Designing a nanobody against an iron-molybdenum cofactor biosynthesis protein

The target is a dinitrogenase iron-molybdenum cofactor biosynthesis protein from a Micrarchaeota archaeon, or possibly one domain of it: MKAIVPSQTPSMDSKLSPVFGRCPYFMLVEIEGGKVVGNTAVPNEAANQQGGAGVAAAQAAHDQGATTLIAGTVGPKAFSALESFGIEVYDSTSGTVQENVDAFLQGKLPKANPGSHAGFLKK

The starting nanobody is: QVQLVESGGGLVQAGGSLRLSCAASGFTDGIYWMYWYRQAPGKEREWVAAIELPFGDTEYADSVKGRFTISRDNAKNTVYLQMNSLKPEDTAVYYCYVYLGGKYWGQGTQVTVSA

Co-folded model of the target and the binder:
Amino acid sequence: MKAIVPSQTPSMDSKLSPVFGRCPYFMLVEIEGGKVVGNTAVPNEAANQQGGAGVAAAQAAHDQGATTLIAGTVGPKAFSALESFGIEVYDSTSGTVQENVDAFLQGKLPKANPGSHAGFLKK
Amino acid sequence: QVQLVESGGGLVQAGGSLRLSCAASGFTDGIYWMYWYRQAPGKEREWVAAIELPFGDTEYADSVKGRFTISRDNAKNTVYLQMNSLKPEDTAVYYCYVYLGGKYWGQGTQVTVSA
């Protein structure tokens, strides 16, 4: 499986970007048998786009073969696009990309739903 | 402690306009998305509009597109919902919402549109 993580720098040691659509970089993390087997960083070409950055970022995640996004915030249309692509969204926590991937692999990150990022339900 | 305070609700005739405000306070980082939701009697809460900060990208539910405009006062942590061409179907309690590592809702403001 392949996870995608918005990051501030092109490193597994980076802090996550607080936003998905306009993050500077994506970390692409390959996972096999519950272990990280590779990672690459790509710049987010949508970061400075006039409008539609979130949907463009979701398309890029799909084109990269990601099945999982670990993120802090995702806009409503980006979330809908990710759902339509079959990309599962997990709520990030504080820390680095590596720490968030480790938490994901341990089952410690909650799966996001429209209510988590889009606020459909009261907490 | 994050606080969201809505204002501007009221009674208006169909075809009229209202402007809602949502003031956000009590946080140390910037807001990245701010949302308006509404809940009509006997229905589930539904998303209406959203704005991404600081770029100002806006998104709307299909039912309000072209009639409602979300905007921000750049000098304040306040967003607005300008509601034009109001219909009785727009009658609801309107809530603002942010996600800042947790879910934060305002108390809501009632909008009532009479036929």
């Amino acid at each position: 499986m392949k996870a995608i993580v918005p990051s501030q720098t092109p490193s597994m040691d980076s802090k996550l970007s607080p936003v998905f659509g306009r993050c500077p970089y994506f970390m692409l993390v390959e996972i096999e048998g519950g272990k990280v087997v590779g990672n690459t960083a790509v710049p987010n070409e949508a970061a400075n786009q006039q409008g539609g950055a979130g949907v463009a970022a979701a398309q890029a995640a799909h084109d990269q073969g990601a099945t999982t996004l670990i993120a802090g915030t995702v806009g409503p249309k980006a979330f809908s696009a990710l759902e339509s692509f079959g990309i599962e969204v997990y709520d990030s926590t504080s820390g680095t990309v590596q720490e968030n991937v480790d938490a994901f692999l341990q089952g410690k990150l909650p799966k996001a739903n429209p209510g988590s990022h889009a606020g459909f339900l009261k907490k | 402690q994050v606080q969201l305070v809505e204002s501007g609700g009221g009674l208006v005739q169909a075809g009229g306009s209202l402007r809602l405000s949502c003031a956000a306070s009590g946080f140390t980082d910037g807001i990245y998305w701010m949302y308006w939701y509404r809940q009509a009697p006997g229905k589930e809460r539904e998303w209406v509009a959203a704005i991404e900060l600081p770029f100002g990208d806006t998104e709307y539910a299909d039912s309000v597109k072209g009639r409602f405009t979300i905007s921000r006062d750049n000098a304040k942590n306040t967003v607005y919902l300008q509601m034009n061409s109001l219909k009785p179907e727009d009658t609801a309690v309107y809530y603002c919402y942010v996600y800042l590592g947790g879910k934060y809702w305002g108390q809501g403001t009632q909008v009532t549109v009479s036929a």

The site is mostly loop, spanning target P18 to R22, T73 to G75 and stretches near the C-terminus, with helical P76 and K77 and strand residue D91. Numbering is sequential along each chain, with no antibody scheme. All structures and binding effects come from a computer model, not from experiment.

Each design mutates the incumbent, the best nanobody so far, and is compared with it. Mutations are discarded unless the design takes over.

What happens with E52W in CDR2 and Y99H in CDR3? The pair is predicted to be damaging. Binder E52 forms a salt bridge with target R22, and Y99 lies against target G72. Tryptophan cannot keep that charge pairing, a possible cause, but the model cannot place this design reliably.

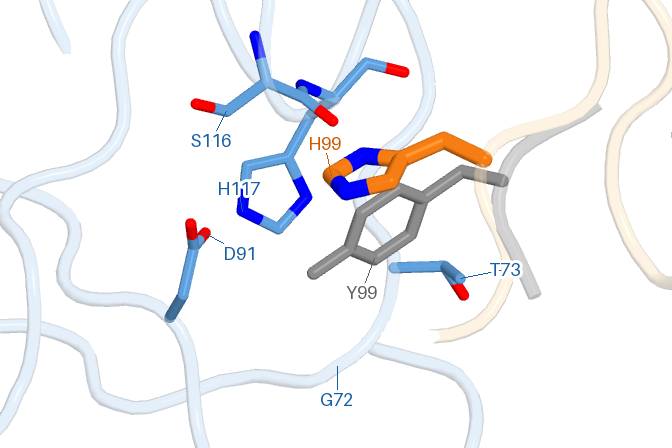
Y99H near target G72, T73 and D91, with the old side chain gray, the new one orange and target residues blue. Here and below, any dashes link polar atoms that lie close in one sampled model; only those that persist from model to model count as bonds in the text.

How does D57Y in CDR2 fare alongside Y99N? It is predicted to be tolerated, with little change. Binder position 57 trades a salt bridge to target R22 for contact with target G51, while N99 hydrogen-bonds to the target's G72 backbone and, through its own backbone, to T73. The pose shifts and binder I31 meets R22, so gains may offset losses.

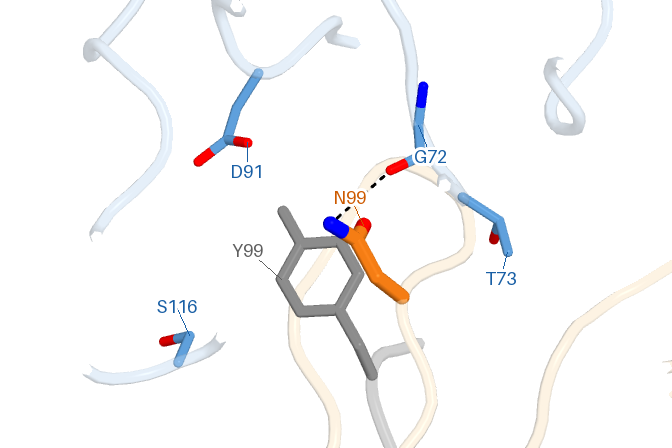
Y99N near target G72, T73 and D91.

And if Y99N comes with F55Y in CDR2? Predicted affinity stays about the same. Either ring at binder position 55 rests against target R22, and N99 exchanges the tyrosine's G72 contact for a hydrogen bond to target D91.

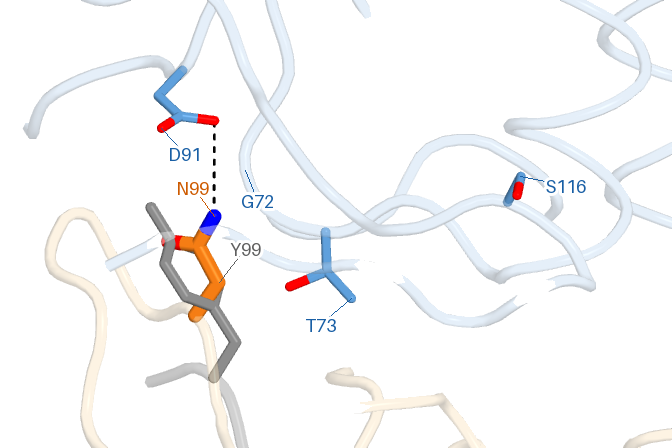
Y99N with target G72, T73, D91 and S116.

What does F55L do alone? It is expected to enhance affinity greatly, and becomes the incumbent. The leucine leaves target R22 and only grazes V19. The binder resettles, with its E52 hydrogen-bonding to target T73 and its Y99 to the backbone of target N113. The benefit probably comes from this new seating more than from the leucine's own contact.

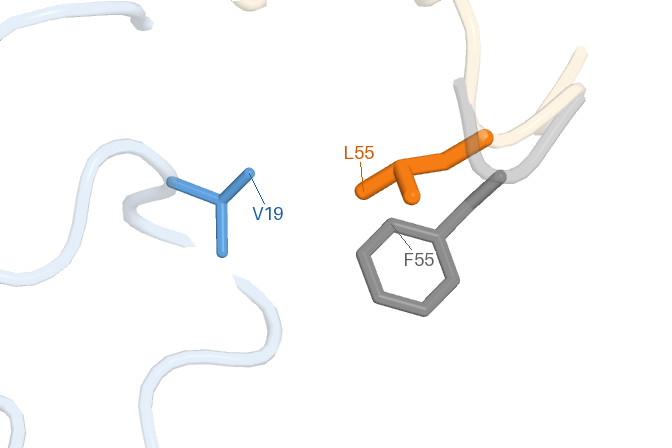
F55L beside target V19, with the old binder laid onto the new pose.

Next, what of E59R in CDR2 with Y99W? This design is far less likely to bind, by the model, and has no dependable pose. In the incumbent, binder E59 hydrogen-bonds to the backbone of target K77, and Y99 to target D91. Arginine would bring positive charge near a lysine, and tryptophan lacks the hydroxyl, so either could be responsible.

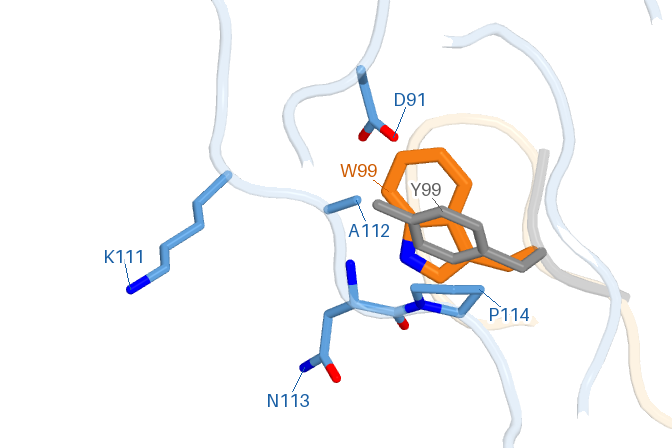
Y99W overlaid on the earlier pose, near target D91, N113 and P114.

How does the incumbent respond to L55Y? It is predicted to bind much more weakly. The ring returns to target R22 and the pose moves, parting binder W33, W47 and E52 from target V74, K77 and T73, respectively. In this background, tyrosine seems to undo the seating that leucine allowed.

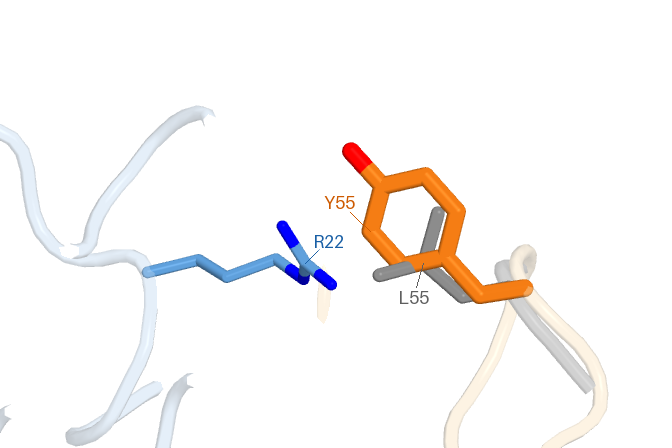
L55Y beside target R22, with the old binder laid onto the new pose.

What follows from D57T with Y99E? The pair is predicted to destabilize the complex severely, leaving its geometry uncertain. Threonine cannot keep binder D57's salt bridge to target R22, and glutamate would put an acid where Y99 meets the acidic target D91. Both plausibly hurt.

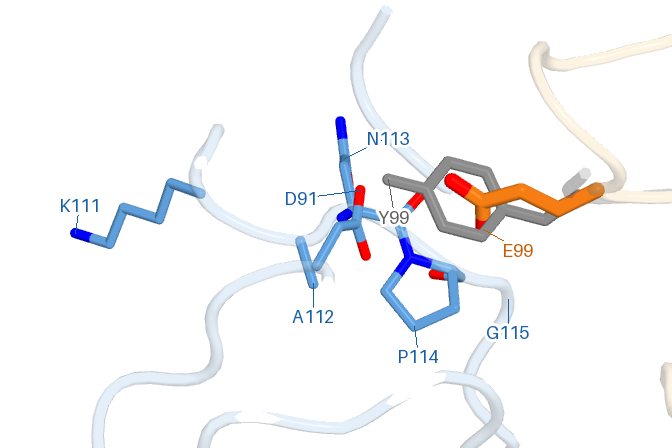
Y99E overlaid on the earlier pose, near target D91, N113 and P114.

Now consider Y35Q in CDR1 with G101K in CDR3: which way does it go? It is predicted to be strongly advantageous, and becomes the incumbent. The slimmer Q35 keeps contact with target P76 but releases G115. K101 hydrogen-bonds to the backbone of target S92, where glycine made no lasting contact. The pose shifts, costing the binder's W33 contact with target V74 and E52 bond to T73. Neither mutation can be credited alone.

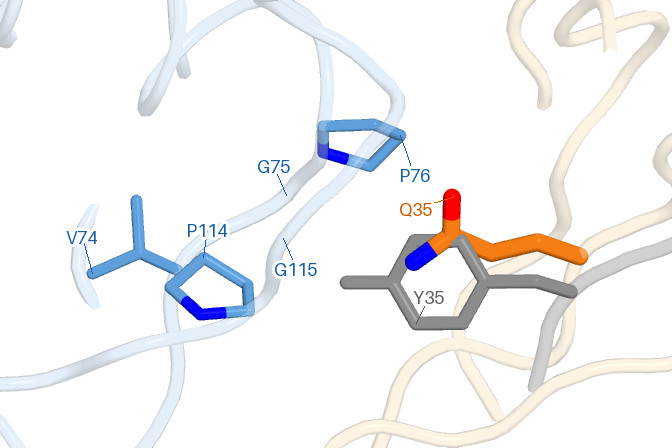
Y35Q near target G75, P76 and G115.

What does L55Y do here, paired with Y99H? The design is expected to reduce affinity. Binder Y55 again meets target R22, but H99 gives up the tyrosine's hydrogen bonds to target D91 and N113, bonding through its backbone to T73 instead. As the pose moves, binder Y97 and K103 also lose interactions with target P114 and N113. New contacts elsewhere apparently do not compensate.

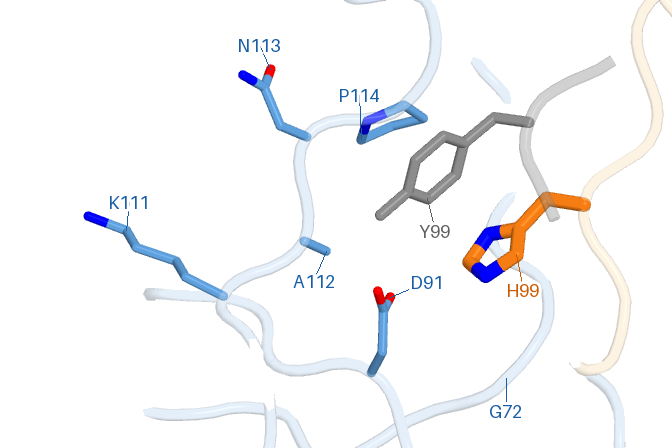
Y99H near target G72, D91 and N113.

And L55Y with K103S in CDR3? This design is predicted to bind more tightly, and becomes the incumbent. Binder Y55 goes from brushing target V19 to lying against R22. The small serine only skims target N113 and P114, where lysine made firm contact. Binder Y97 now presses against P114 and moves its hydrogen bond from that residue's backbone to G115's. Serine may make room for this, and the effect of tyrosine at 55 seems to depend on the surrounding mutations.

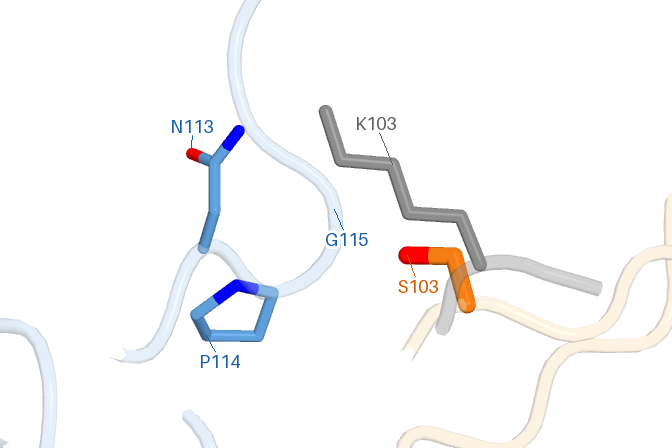
K103S beside target N113, P114 and G115.

What comes of K101E and G102F, both in CDR3? They are predicted to be severely damaging. Binder K101, now only lightly touching target D91 to S94, gives way to a glutamate that stays clear of the target, and F102 just reaches target K122. Binder Y99 loses target A112 and N113. An acid near D91, or the loss of a flexible glycine, may displace the loop.

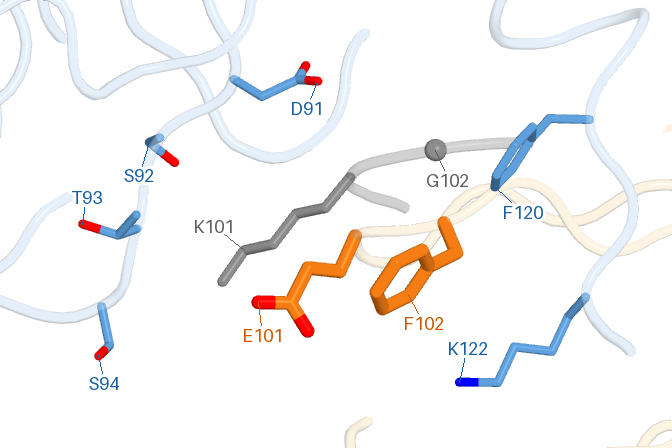
K101E and G102F near target D91, S92 and K122.

How about L100H in CDR3 with S103K? The model makes this design less likely to bind. Binder position 100 grazes target T73 either way, and the restored lysine hydrogen-bonds to the backbone of target N113. However, binder Y32 in CDR1 loses target P18, V19 and T73, which may outweigh the gains.

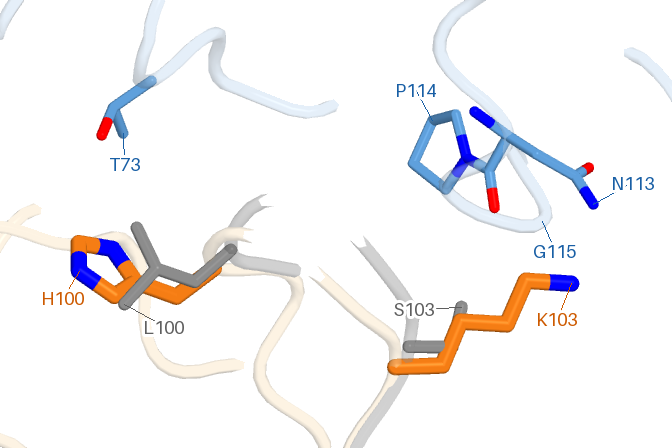
S103K and L100H near target T73, N113 and P114.

What is the effect of A50F in CDR2 with Y97E in CDR3? A large loss of affinity is predicted, with no trustworthy placement. Binder A50 sits against target P76, where phenylalanine may not fit, and glutamate removes the ring that Y97 lays on target P114 and G115.

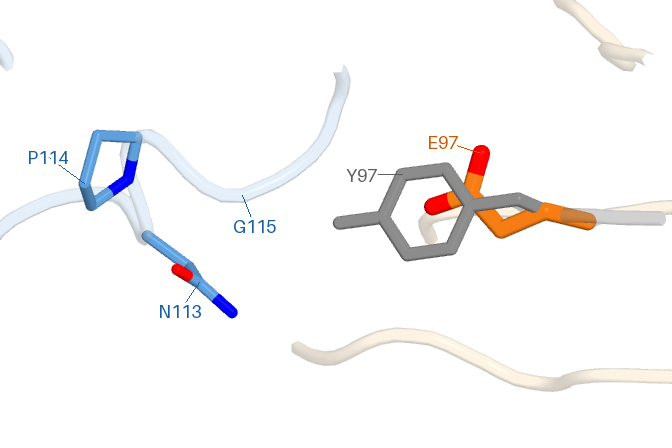
Y97E near target N113, P114 and G115.

What does Y99G do by itself? It is predicted to bind far more weakly. Glycine retains none of the tyrosine's contacts with target D91 and A112 to P114. The pose shifts and binder Y97 loses contact with P114, suggesting that Y99 also positions its neighbor.

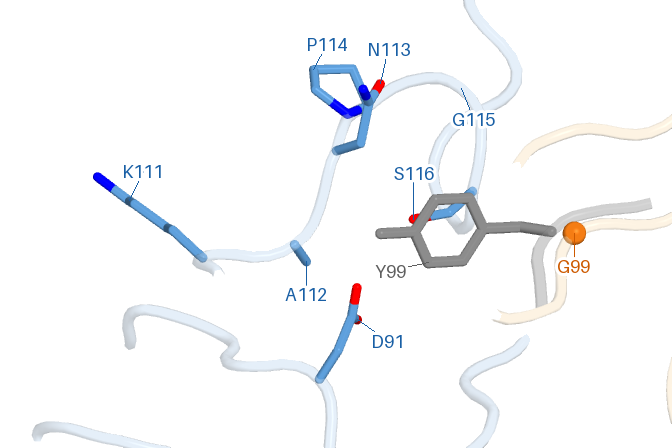
Y99G near target D91, A112, N113 and P114.

How do Y32Q and Y99E fare together? They are expected to reduce affinity sharply. Binder Q32 keeps target P18 and T73 but loses the hydrophobic V19. E99 still contacts target P114, but replaces the hydrogen bond to D91 with a likely repulsion between acids.

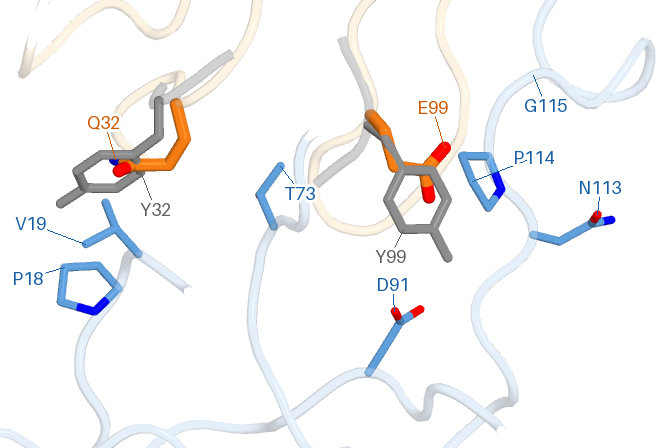
Y99E and Y32Q near target V19, D91 and P114.

What about Y99F, which removes only a hydroxyl? It is predicted to destabilize the complex greatly. The ring still contacts target A112 and P114, and the residue gains a backbone bond to T73, but the hydrogen bonds to D91 and N113 vanish. In this pose, aromatic bulk appears insufficient without the hydroxyl.

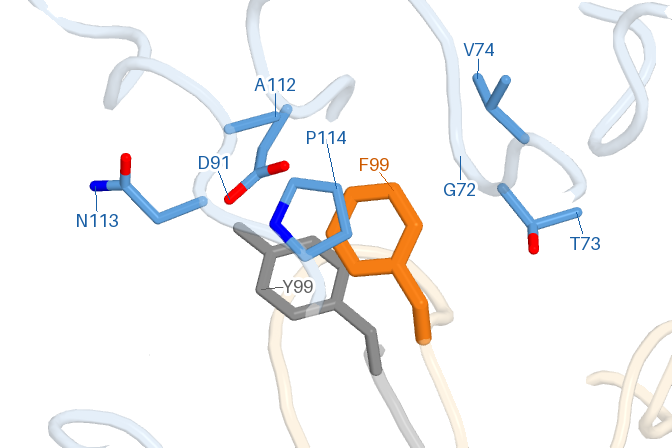
Y99F near target T73, D91, A112 and P114.

And what of Y97H with Y99Q? By the model, binding becomes much less likely. Both binder residues abandon their contacts around target P114 for S116, which H97 brushes and Q99 hydrogen-bonds. The shifted pose gives binder E52 a salt bridge to target R22, seemingly too little to replace the tyrosines.

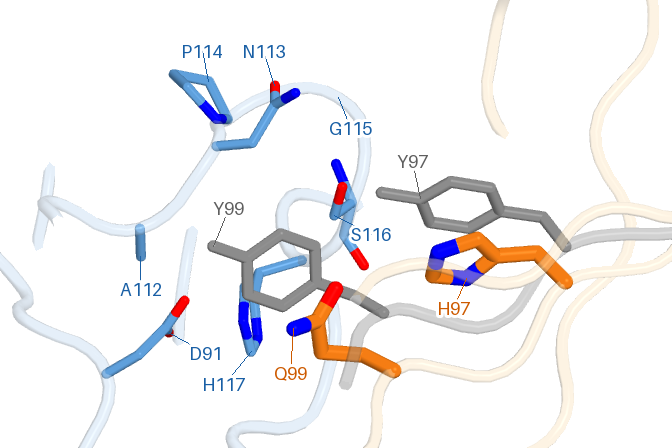
Y99Q and Y97H near target D91, P114 and S116.

The best design carries Y35Q, F55Y, G101K and K103S relative to the start. It is predicted to bind far more tightly, with a confidently modelled interface: QVQLVESGGGLVQAGGSLRLSCAASGFTDGIYWMQWYRQAPGKEREWVAAIELPYGDTEYADSVKGRFTISRDNAKNTVYLQMNSLKPEDTAVYYCYVYLKGSYWGQGTQVTVSA

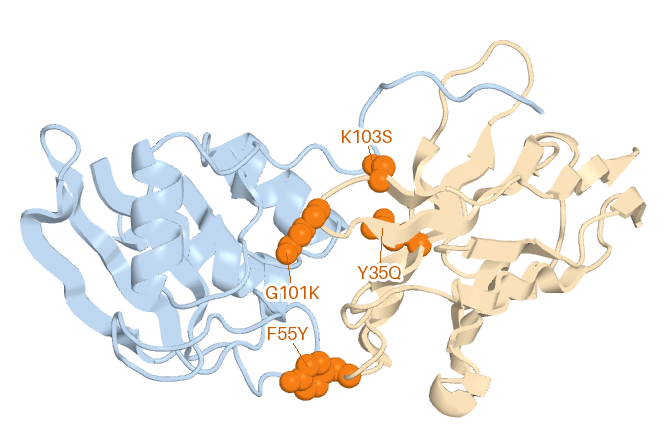
The final complex, with the target pale blue, the binder pale orange and the side chains that differ from the start as orange spheres.

The predictions favor a binder that grips the target's A112 to G115 loop with tyrosines at 97 and 99. Position 99 has the clearest support. Asparagine is tolerated in the starting background, but the final pose calls for both ring and hydroxyl, bonding to target D91 and the N113 backbone.

Elsewhere, the modelled interface surrounds target P76 with binder W33, Q35, W47 and a small A50. Binder Y32 covers target P18 and V19, acidic D57 and E59 meet target R22 and K77, and framework Y95 and W105 contact target F120. These preferences are less certain, since the positions are mutated only in pairs or not at all. Glutamine at 35 is favored together with lysine at 101, and tyrosine at 55 only in that background with serine at 103.

The predictions argue against replacing Y99 once it engages D91 and N113 and, more tentatively, against acids at binder 97 or 101, bulk at 50 or 102, and a positive charge at 59.